# A nanobody against ribosomal protein uL22

The target is the bacterial large ribosomal subunit protein uL22: MPTEAKAIARNVKVTPRKVRLVIDLVRGLEVKQALSILGNVNRSASKPVIKVIKSAVANAVNNFGMDEDTLYIDEIYANDGLKMKRYMPRAKGSASGLVKRSSNITVVVKMK

The starting nanobody, numbered sequentially along its chain: EVQLVESGGGLVQAGGSLRLSCVASGIDISNDRMAWYRQPPGNERDWVATIVGERTFYADSVKGRFTVSRDNAKNTLYLQMNSLEPEDTATYYCWDIDKNIWGQGTLVTVSS

The predicted pose of the binder on its target:
Amino acid sequence: MPTEAKAIARNVKVTPRKVRLVIDLVRGLEVKQALSILGNVNRSASKPVIKVIKSAVANAVNNFGMDEDTLYIDEIYANDGLKMKRYMPRAKGSASGLVKRSSNITVVVKMK
Amino acid sequence: EVQLVESGGGLVQAGGSLRLSCVASGIDISNDRMAWYRQPPGNERDWVATIVGERTFYADSVKGRFTVSRDNAKNTLYLQMNSLEPEDTATYYCWDIDKNIWGQGTLVTVSS
Repeated sequence: MPTEAKAIARNVKVTPRKVRLVIDLVRGLEVKQALSILGNVNRSASKPVIKVIKSAVANAVNNFGMDEDTLYIDEIYANDGLKMKRYMPRAKGSASGLVKRSSNITVVVKMK
Repeated sequence: EVQLVESGGGLVQAGGSLRLSCVASGIDISNDRMAWYRQPPGNERDWVATIVGERTFYADSVKGRFTVSRDNAKNTLYLQMNSLEPEDTATYYCWDIDKNIWGQGTLVTVSS
């Protein structure tokens, strides 16, 4: 019997740094509590994190028959996603503004 | 004995300020994620604020009016509440997220 379920959101248009701030807020919490907190936080990263948590919950419930009320966030992390690269302009002193960063967000939920 | 003890609640007029304290005994909260929750009369507990390291997060309803902080030397978490409104009336709870320990609460009543 599976005891965990996973979801990944790839190439989310928020930097990993911004995502990690939101992730730290909810890591290890019961899913219902985490979603309640994130719904009350007005950060650019909160909506994508909500979406990927809901996807992991849907996988747990629909695919494995887990009880949503027992789910908690076992793992949650963000890594670099696809970077939008263009031909490098001659003005290299502003390089941070020339690369659009994205995040791959992974959520694992488990039953208590 | 391990416990969190909130204090500083009371009756205050709308527009006023209060500072809540949460003193930890038997545990060290220095490296823990700490939160404030509140339970309005007849309602569920609502998230208010969380502190992770030096980063702070606030529910939209209190952002700009409330400030969470801690003093690691005193093993104490604080909530500075300014511009209080009647809707802020609630029992306020301190939570050590990482150790899953709750305080017993302190009542705040905001009169119009």

All structures and effects on binding here are computed predictions, not measurements.

## CDR2 and CDR1 at the target's L21 to R27 stretch

The first variant is F57M. In the starting design, our incumbent, F57 of CDR2 rests against the target's L21, L25 and R43. The substitution is predicted to disfavor binding. No reliable bound arrangement emerges, so new contacts cannot be read. Methionine is hydrophobic too, but its flexible chain may be a poor replacement for a flat ring.

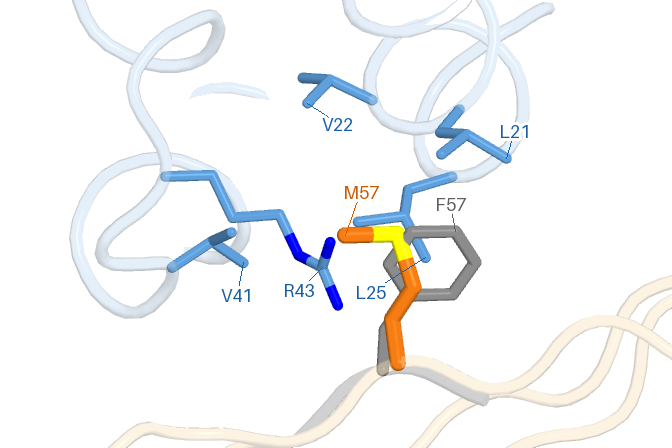
F57M beside target L21, L25 and R43, with the old side chain gray, the new one orange and target residues blue. Each close-up shows one of several predicted models, with close polar atoms joined by dashes; the text follows the consensus of the predictions, so the two can differ.

T50S/F57L/A59E changes the same ring, along with T50, which lies against target L25, and A59, which grazes target N40. This variant may well bind far less tightly than the incumbent, and its predicted placement is uncertain. Losing a methyl group and a ring could thin the packing around L25, though the added charge may also matter.

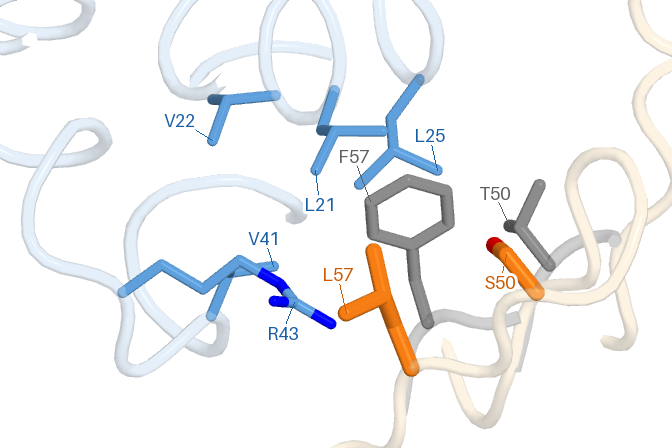
F57L and T50S near target L21, L25 and R43.

R33K alters a CDR1 arginine that hydrogen bonds to the backbone of target D24 and R27. The predicted takeaway is that binding deteriorates sharply, with no dependable pose. Lysine keeps the positive charge, so charge alone seems insufficient. Arginine's longer reach and forked guanidinium group probably suit the backbone oxygens better.

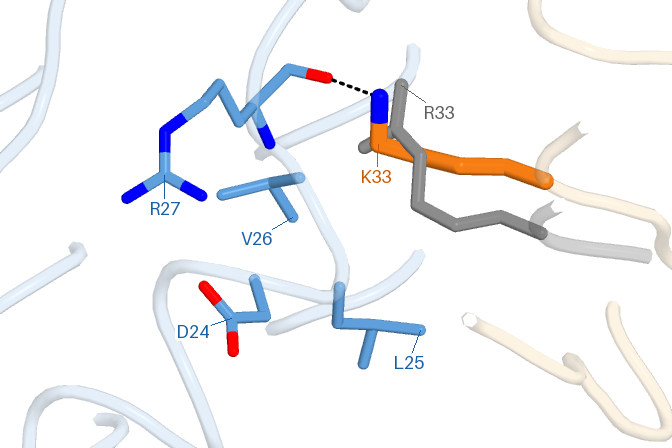
R33K beside target D24 and R27.

R33F/F57Y/Y58G replaces that arginine, adds a hydroxyl to the ring on target L21 and L25, and strips Y58, which brushes target N40. The model suggests this renders the binder much less potent at binding, and it cannot place the variant with confidence. Phenylalanine cannot supply arginine's hydrogen bonds, but any of the substitutions could contribute.

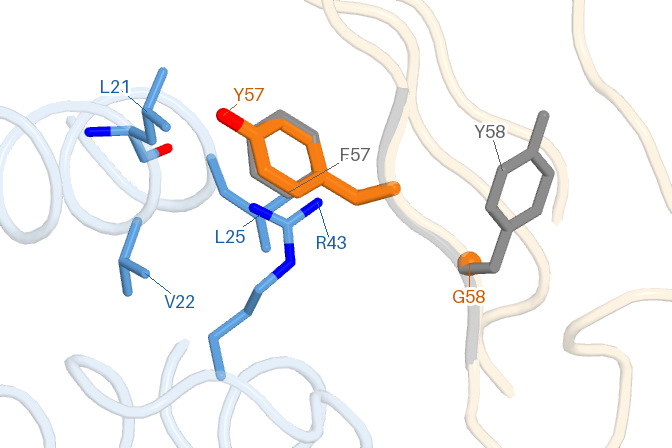
F57Y and Y58G near target L21, L25 and R43, overlaid on the incumbent's pose.

Now consider F57L by itself, at the ring that meets target L21, L25 and R43. Relative to the incumbent, it seems in the prediction to strongly disfavor complex formation. The pose is unresolved. Leucine presumably lacks the broad face needed here, and this substitution could suffice to explain the result of T50S/F57L/A59E.

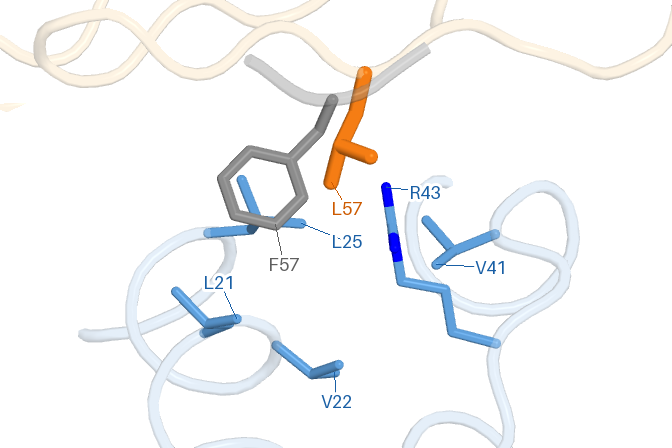
F57L beside target L21, L25 and R43.

In R55K/T56L/I97L, the outgoing R55 leans on target L21, T56 makes a backbone hydrogen bond to target R43, and I97 of CDR3 skims target L29. The set has a roughly neutral predicted influence on binding, so the incumbent stays. K55 still meets L21, L56 keeps the hydrogen bond, and L97 sits more closely against L29. Lysine offers a hydrocarbon stem as arginine does, and a backbone bond can survive a change of side chain, which may explain the tolerance.

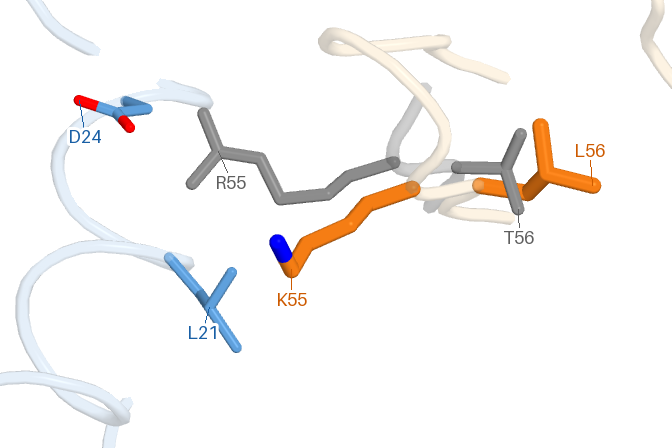
R55K and T56L near target L21 and D24.

T56A/F57R/Y58F spans the binder's backbone link to target R43, the ring beside it, and the light contact with target N40. Taken as a whole, it is expected to bind far less tightly than the incumbent. No credible pose results. A positive charge among the target's leucines and next to its R43 is a plausible cause, though it is not tested separately.

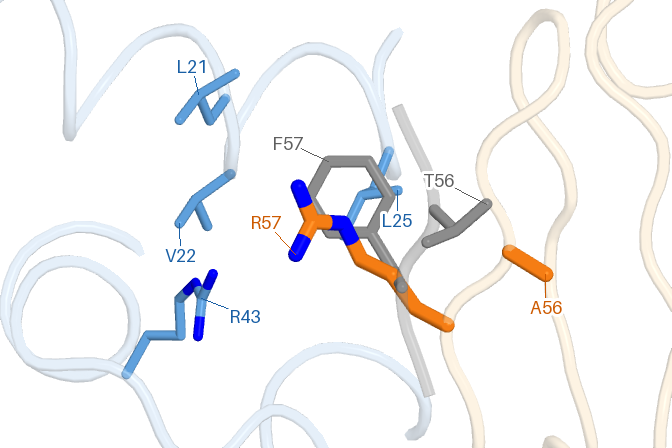
F57R and T56A near target L21, L25 and R43.

R33L puts a branched hydrocarbon where arginine bonds to the backbone of target D24 and R27. The computed takeaway is a steep decline in binding, with the placement again in doubt. Leucine has no side-chain hydrogen bond donor, which fits the idea that this spot needs arginine's polar tip.

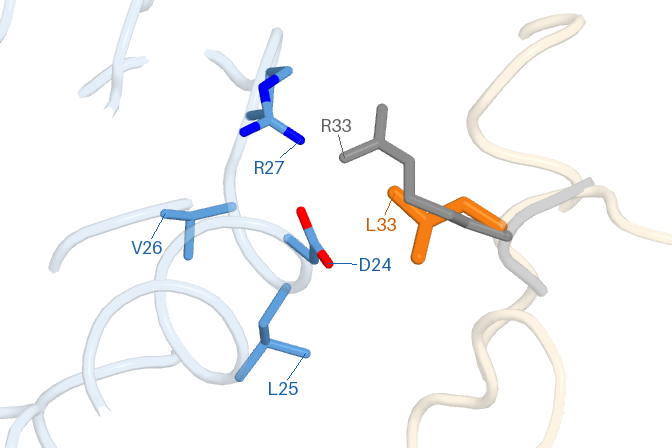
R33L beside target D24 and R27, overlaid on the incumbent's pose.

## CDR3 and the target's L29 and Q33

F57L/W95Y/I97Y pairs the CDR2 ring substitution with changes to W95, which lies on target L29 and Q33, and I97, at the fringe of L29. It may render the binder less potent at binding than the incumbent, according to the prediction. The loss is milder than with F57L alone, but without a trustworthy pose, contacts cannot tell us whether the tyrosines compensate.

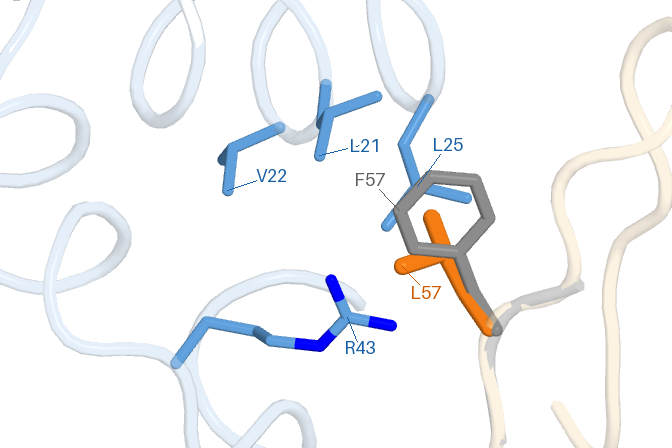
F57L near target L21, L25 and R43, overlaid on the incumbent's pose.

## The surface around target D24 and L25

F57I tries another aliphatic residue in place of the ring on target L21, L25 and R43. Relative to the incumbent, it is predicted to disfavor complex formation heavily, and the binder finds no clear seat. Together with methionine and leucine, isoleucine suggests that shape matters here as well as hydrophobicity.

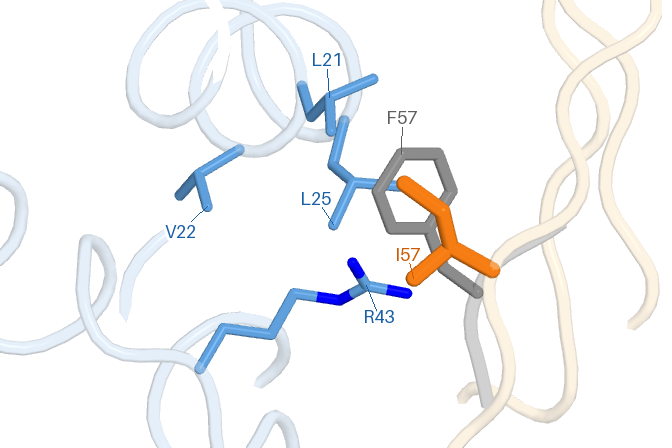
F57I beside target L21, L25 and R43.

R33Y/F57V/A59L changes the binder's link to the D24 and R27 backbone, its ring over L25, and the alanine near target N40. These substitutions strongly disfavor binding in the model, leaving no reliable contacts to inspect. The result is consistent with the single substitutions at 33 and 57, and tells us little about L59.

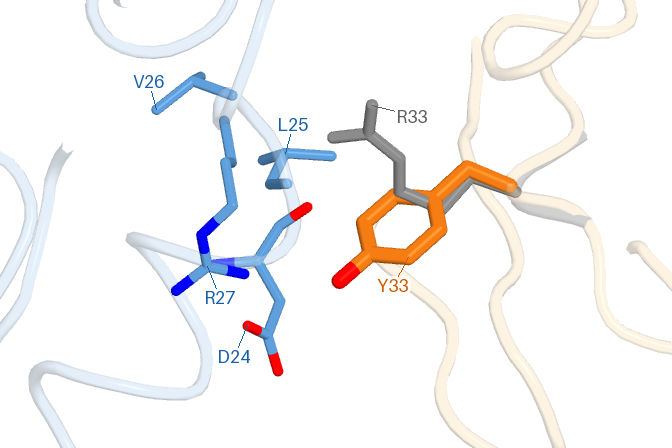
R33Y beside target D24 and R27, overlaid on the incumbent's pose.

R33F/R55W/F57Y places new aromatic residues at the arginine bonded to target D24 and R27, the arginine on target L21, and the phenylalanine over target L25. The variant may well bind far less tightly, and its modelled position is unsettled. Losing R33 could be enough, so tyrosine at 57 cannot be judged separately.

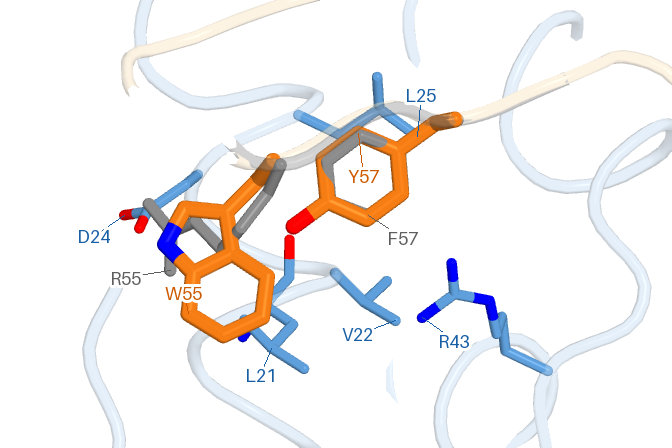
F57Y and R55W near target L21, D24 and L25, overlaid on the incumbent's pose.

V52R lengthens a CDR2 residue that only just reaches target D24. The takeaway from the prediction is that binding deteriorates greatly. No convincing complex forms, although arginine can pair with aspartate. Perhaps the long side chain crowds the interface, or its charge is unwelcome near the binder's R33.

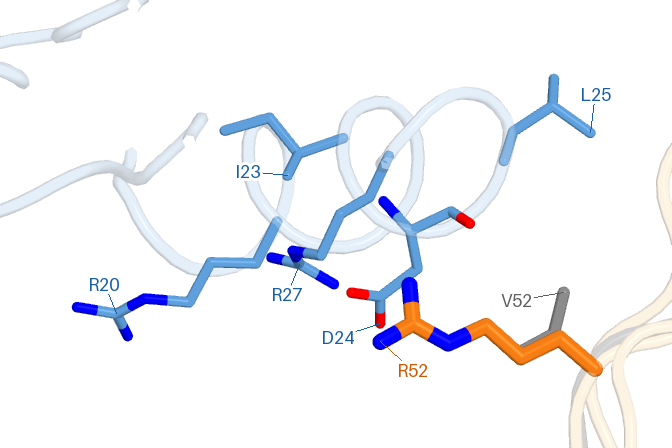
V52R near target R20, D24 and R27, overlaid on the incumbent's pose.

R33D/R55M/W95L reverses the charge facing the target's D24 and R27 backbone, swaps the arginine on L21, and removes the indole from L29 and Q33. It is predicted to render the binder much less potent at binding, with no secure pose. Aspartate cannot donate hydrogen bonds to backbone oxygens and may repel D24. The smaller residue at 95 could add to the loss.

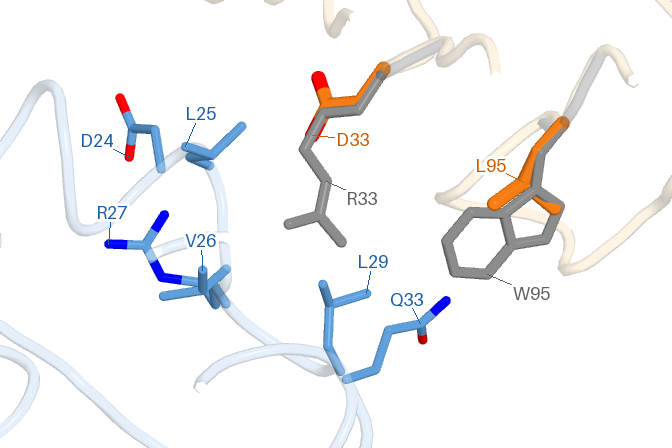
R33D and W95L near target D24, R27, L29 and Q33, overlaid on the incumbent's pose.

## CDR2 from target L21 to N40

D28T/R55S/Y58L changes a CDR1 aspartate with no steady target contact, the arginine resting on target L21, and the tyrosine brushing target N40. Relative to the incumbent, it seems to favor complex formation in the model, and it becomes the new incumbent. T28 still has no steady partner, S55 only grazes L21, L58 stays marginal at N40, and the binder's W95 loses its packing on L29. These contacts do not explain the gain, and no single substitution can be credited.

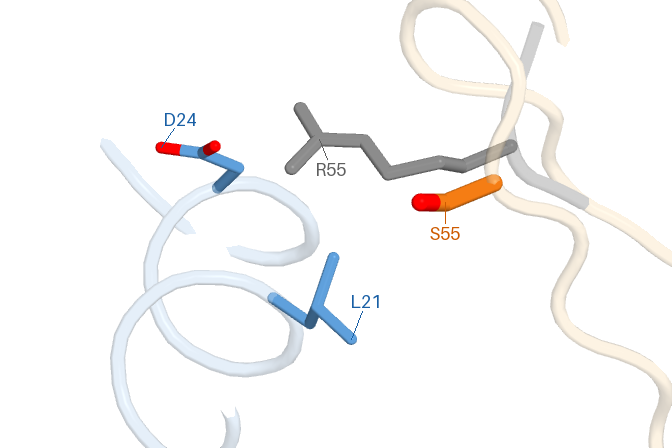
R55S near target L21 and D24.

On this new background, T50K/V52T/F57Q makes a hydrophobic patch more polar. T50 lies against target L25, V52 skims D24 and L25, and F57 covers L21, L25 and R43. The combination is predicted to disfavor binding severely and gives no well-defined pose. Burying charged and polar groups against leucines is probably costly.

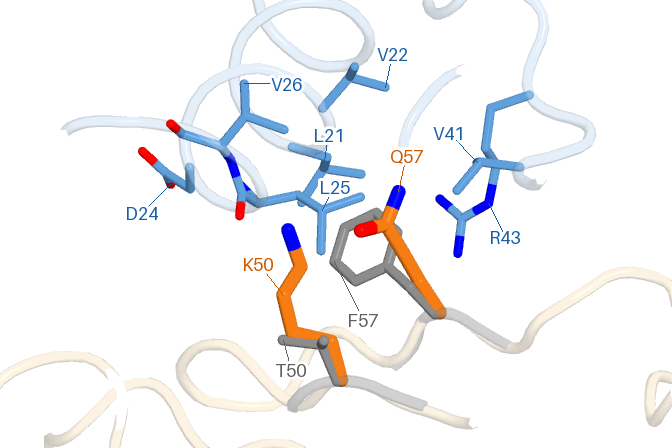
F57Q and T50K near target L21, L25 and R43, overlaid on the incumbent's pose.

T50D/V52I/S55A alters the threonine on target L25, the valine at the edge of D24 and L25, and the serine grazing L21. Taken together, these are expected to make the binder hold far less tightly than the incumbent. The placement is unreliable. A carboxylate against L25 is a likely culprit, though the other substitutions are not cleared.

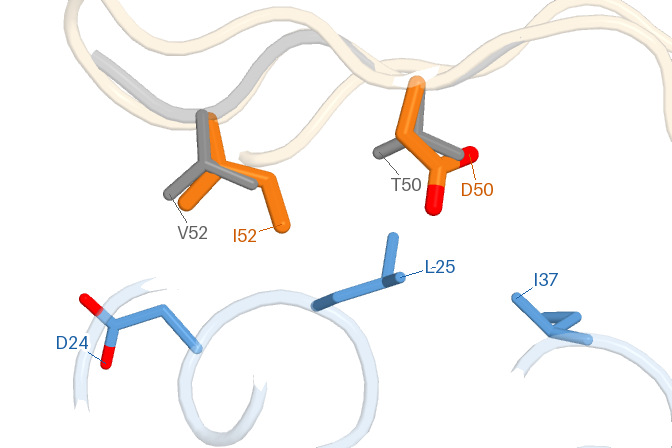
T50D and V52I near target D24 and L25, overlaid on the incumbent's pose.

S55T adds a methyl group to the serine that lightly contacts target L21. Here the predicted takeaway is that binding improves, and the variant becomes the incumbent. T55 now packs against L21, and the binder's W95 regains its contact with L29. The methyl plausibly supplies hydrophobic contact that serine lacks, and may help seat the whole binder.

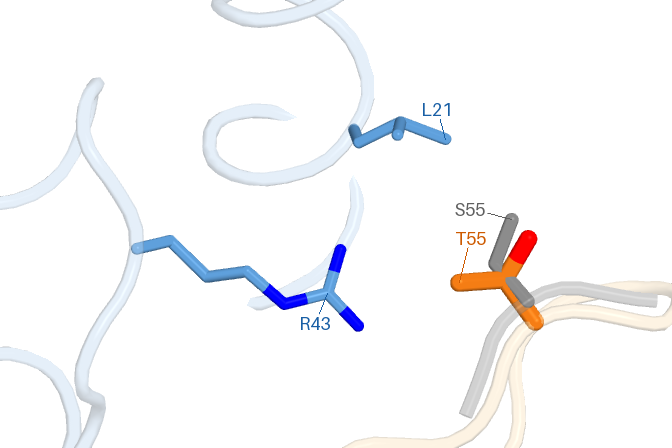
S55T near target L21 and R43.

A59G removes the methyl group from an alanine that grazes target N40. The model suggests it leaves the binder about equally potent at binding, so the incumbent is kept. G59 remains in faint contact with N40, which suggests that the methyl contributes little.

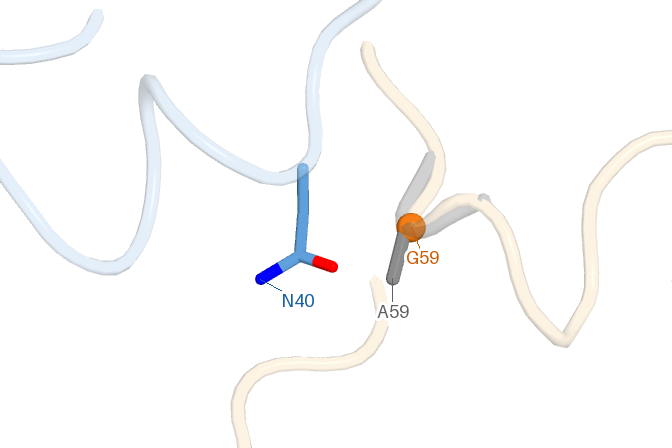
A59G beside target N40.

## The interface as a whole

The best design carries D28T/R55T/Y58L. It is predicted to bind far better than the starting design, with moderate confidence in the modelled interface.

Its sequence is: EVQLVESGGGLVQAGGSLRLSCVASGITISNDRMAWYRQPPGNERDWVATIVGETTFLADSVKGRFTVSRDNAKNTLYLQMNSLEPEDTATYYCWDIDKNIWGQGTLVTVSS

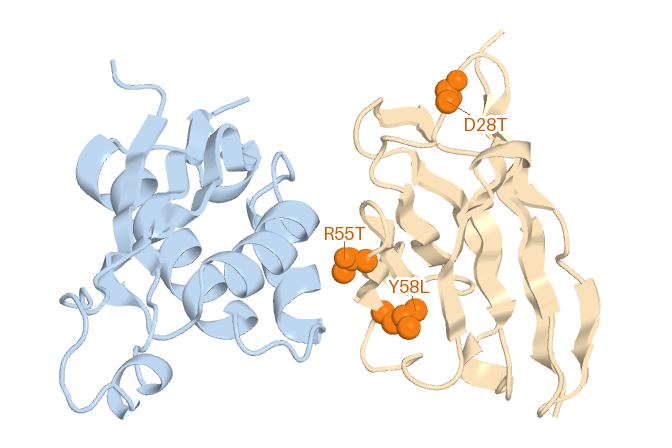
The final complex, with the target pale blue, the binder pale orange and the side chains that differ from the start as orange spheres.

The predictions favor a binder that keeps arginine at 33, hydrogen bonded to the backbone of target D24 and R27, and phenylalanine at 57, spread over target L21, L25 and R43. Even similar replacements, such as lysine at 33 or leucine at 57, are disfavored. Around the same leucines, the predictions favor compact, uncharged side chains: T50, V52 and T55, with threonine preferred to serine at 55.

The binder's W95 covers target L29 and Q33, though it is never varied alone. In the framework, Y37 hydrogen bonds to target Q33, W47 rests on I37, N40 and V41, and D60 pairs its backbone with that of N40. These framework contacts persist from start to finish, but their importance is untested. Position 56 bonds to target R43 through its backbone and appears more tolerant, as does 97, while 59 accepts alanine or glycine.

Above all, the predictions argue against replacing R33 or F57 and against arginine at 52. Less directly, they caution against placing a charge on the target's L25.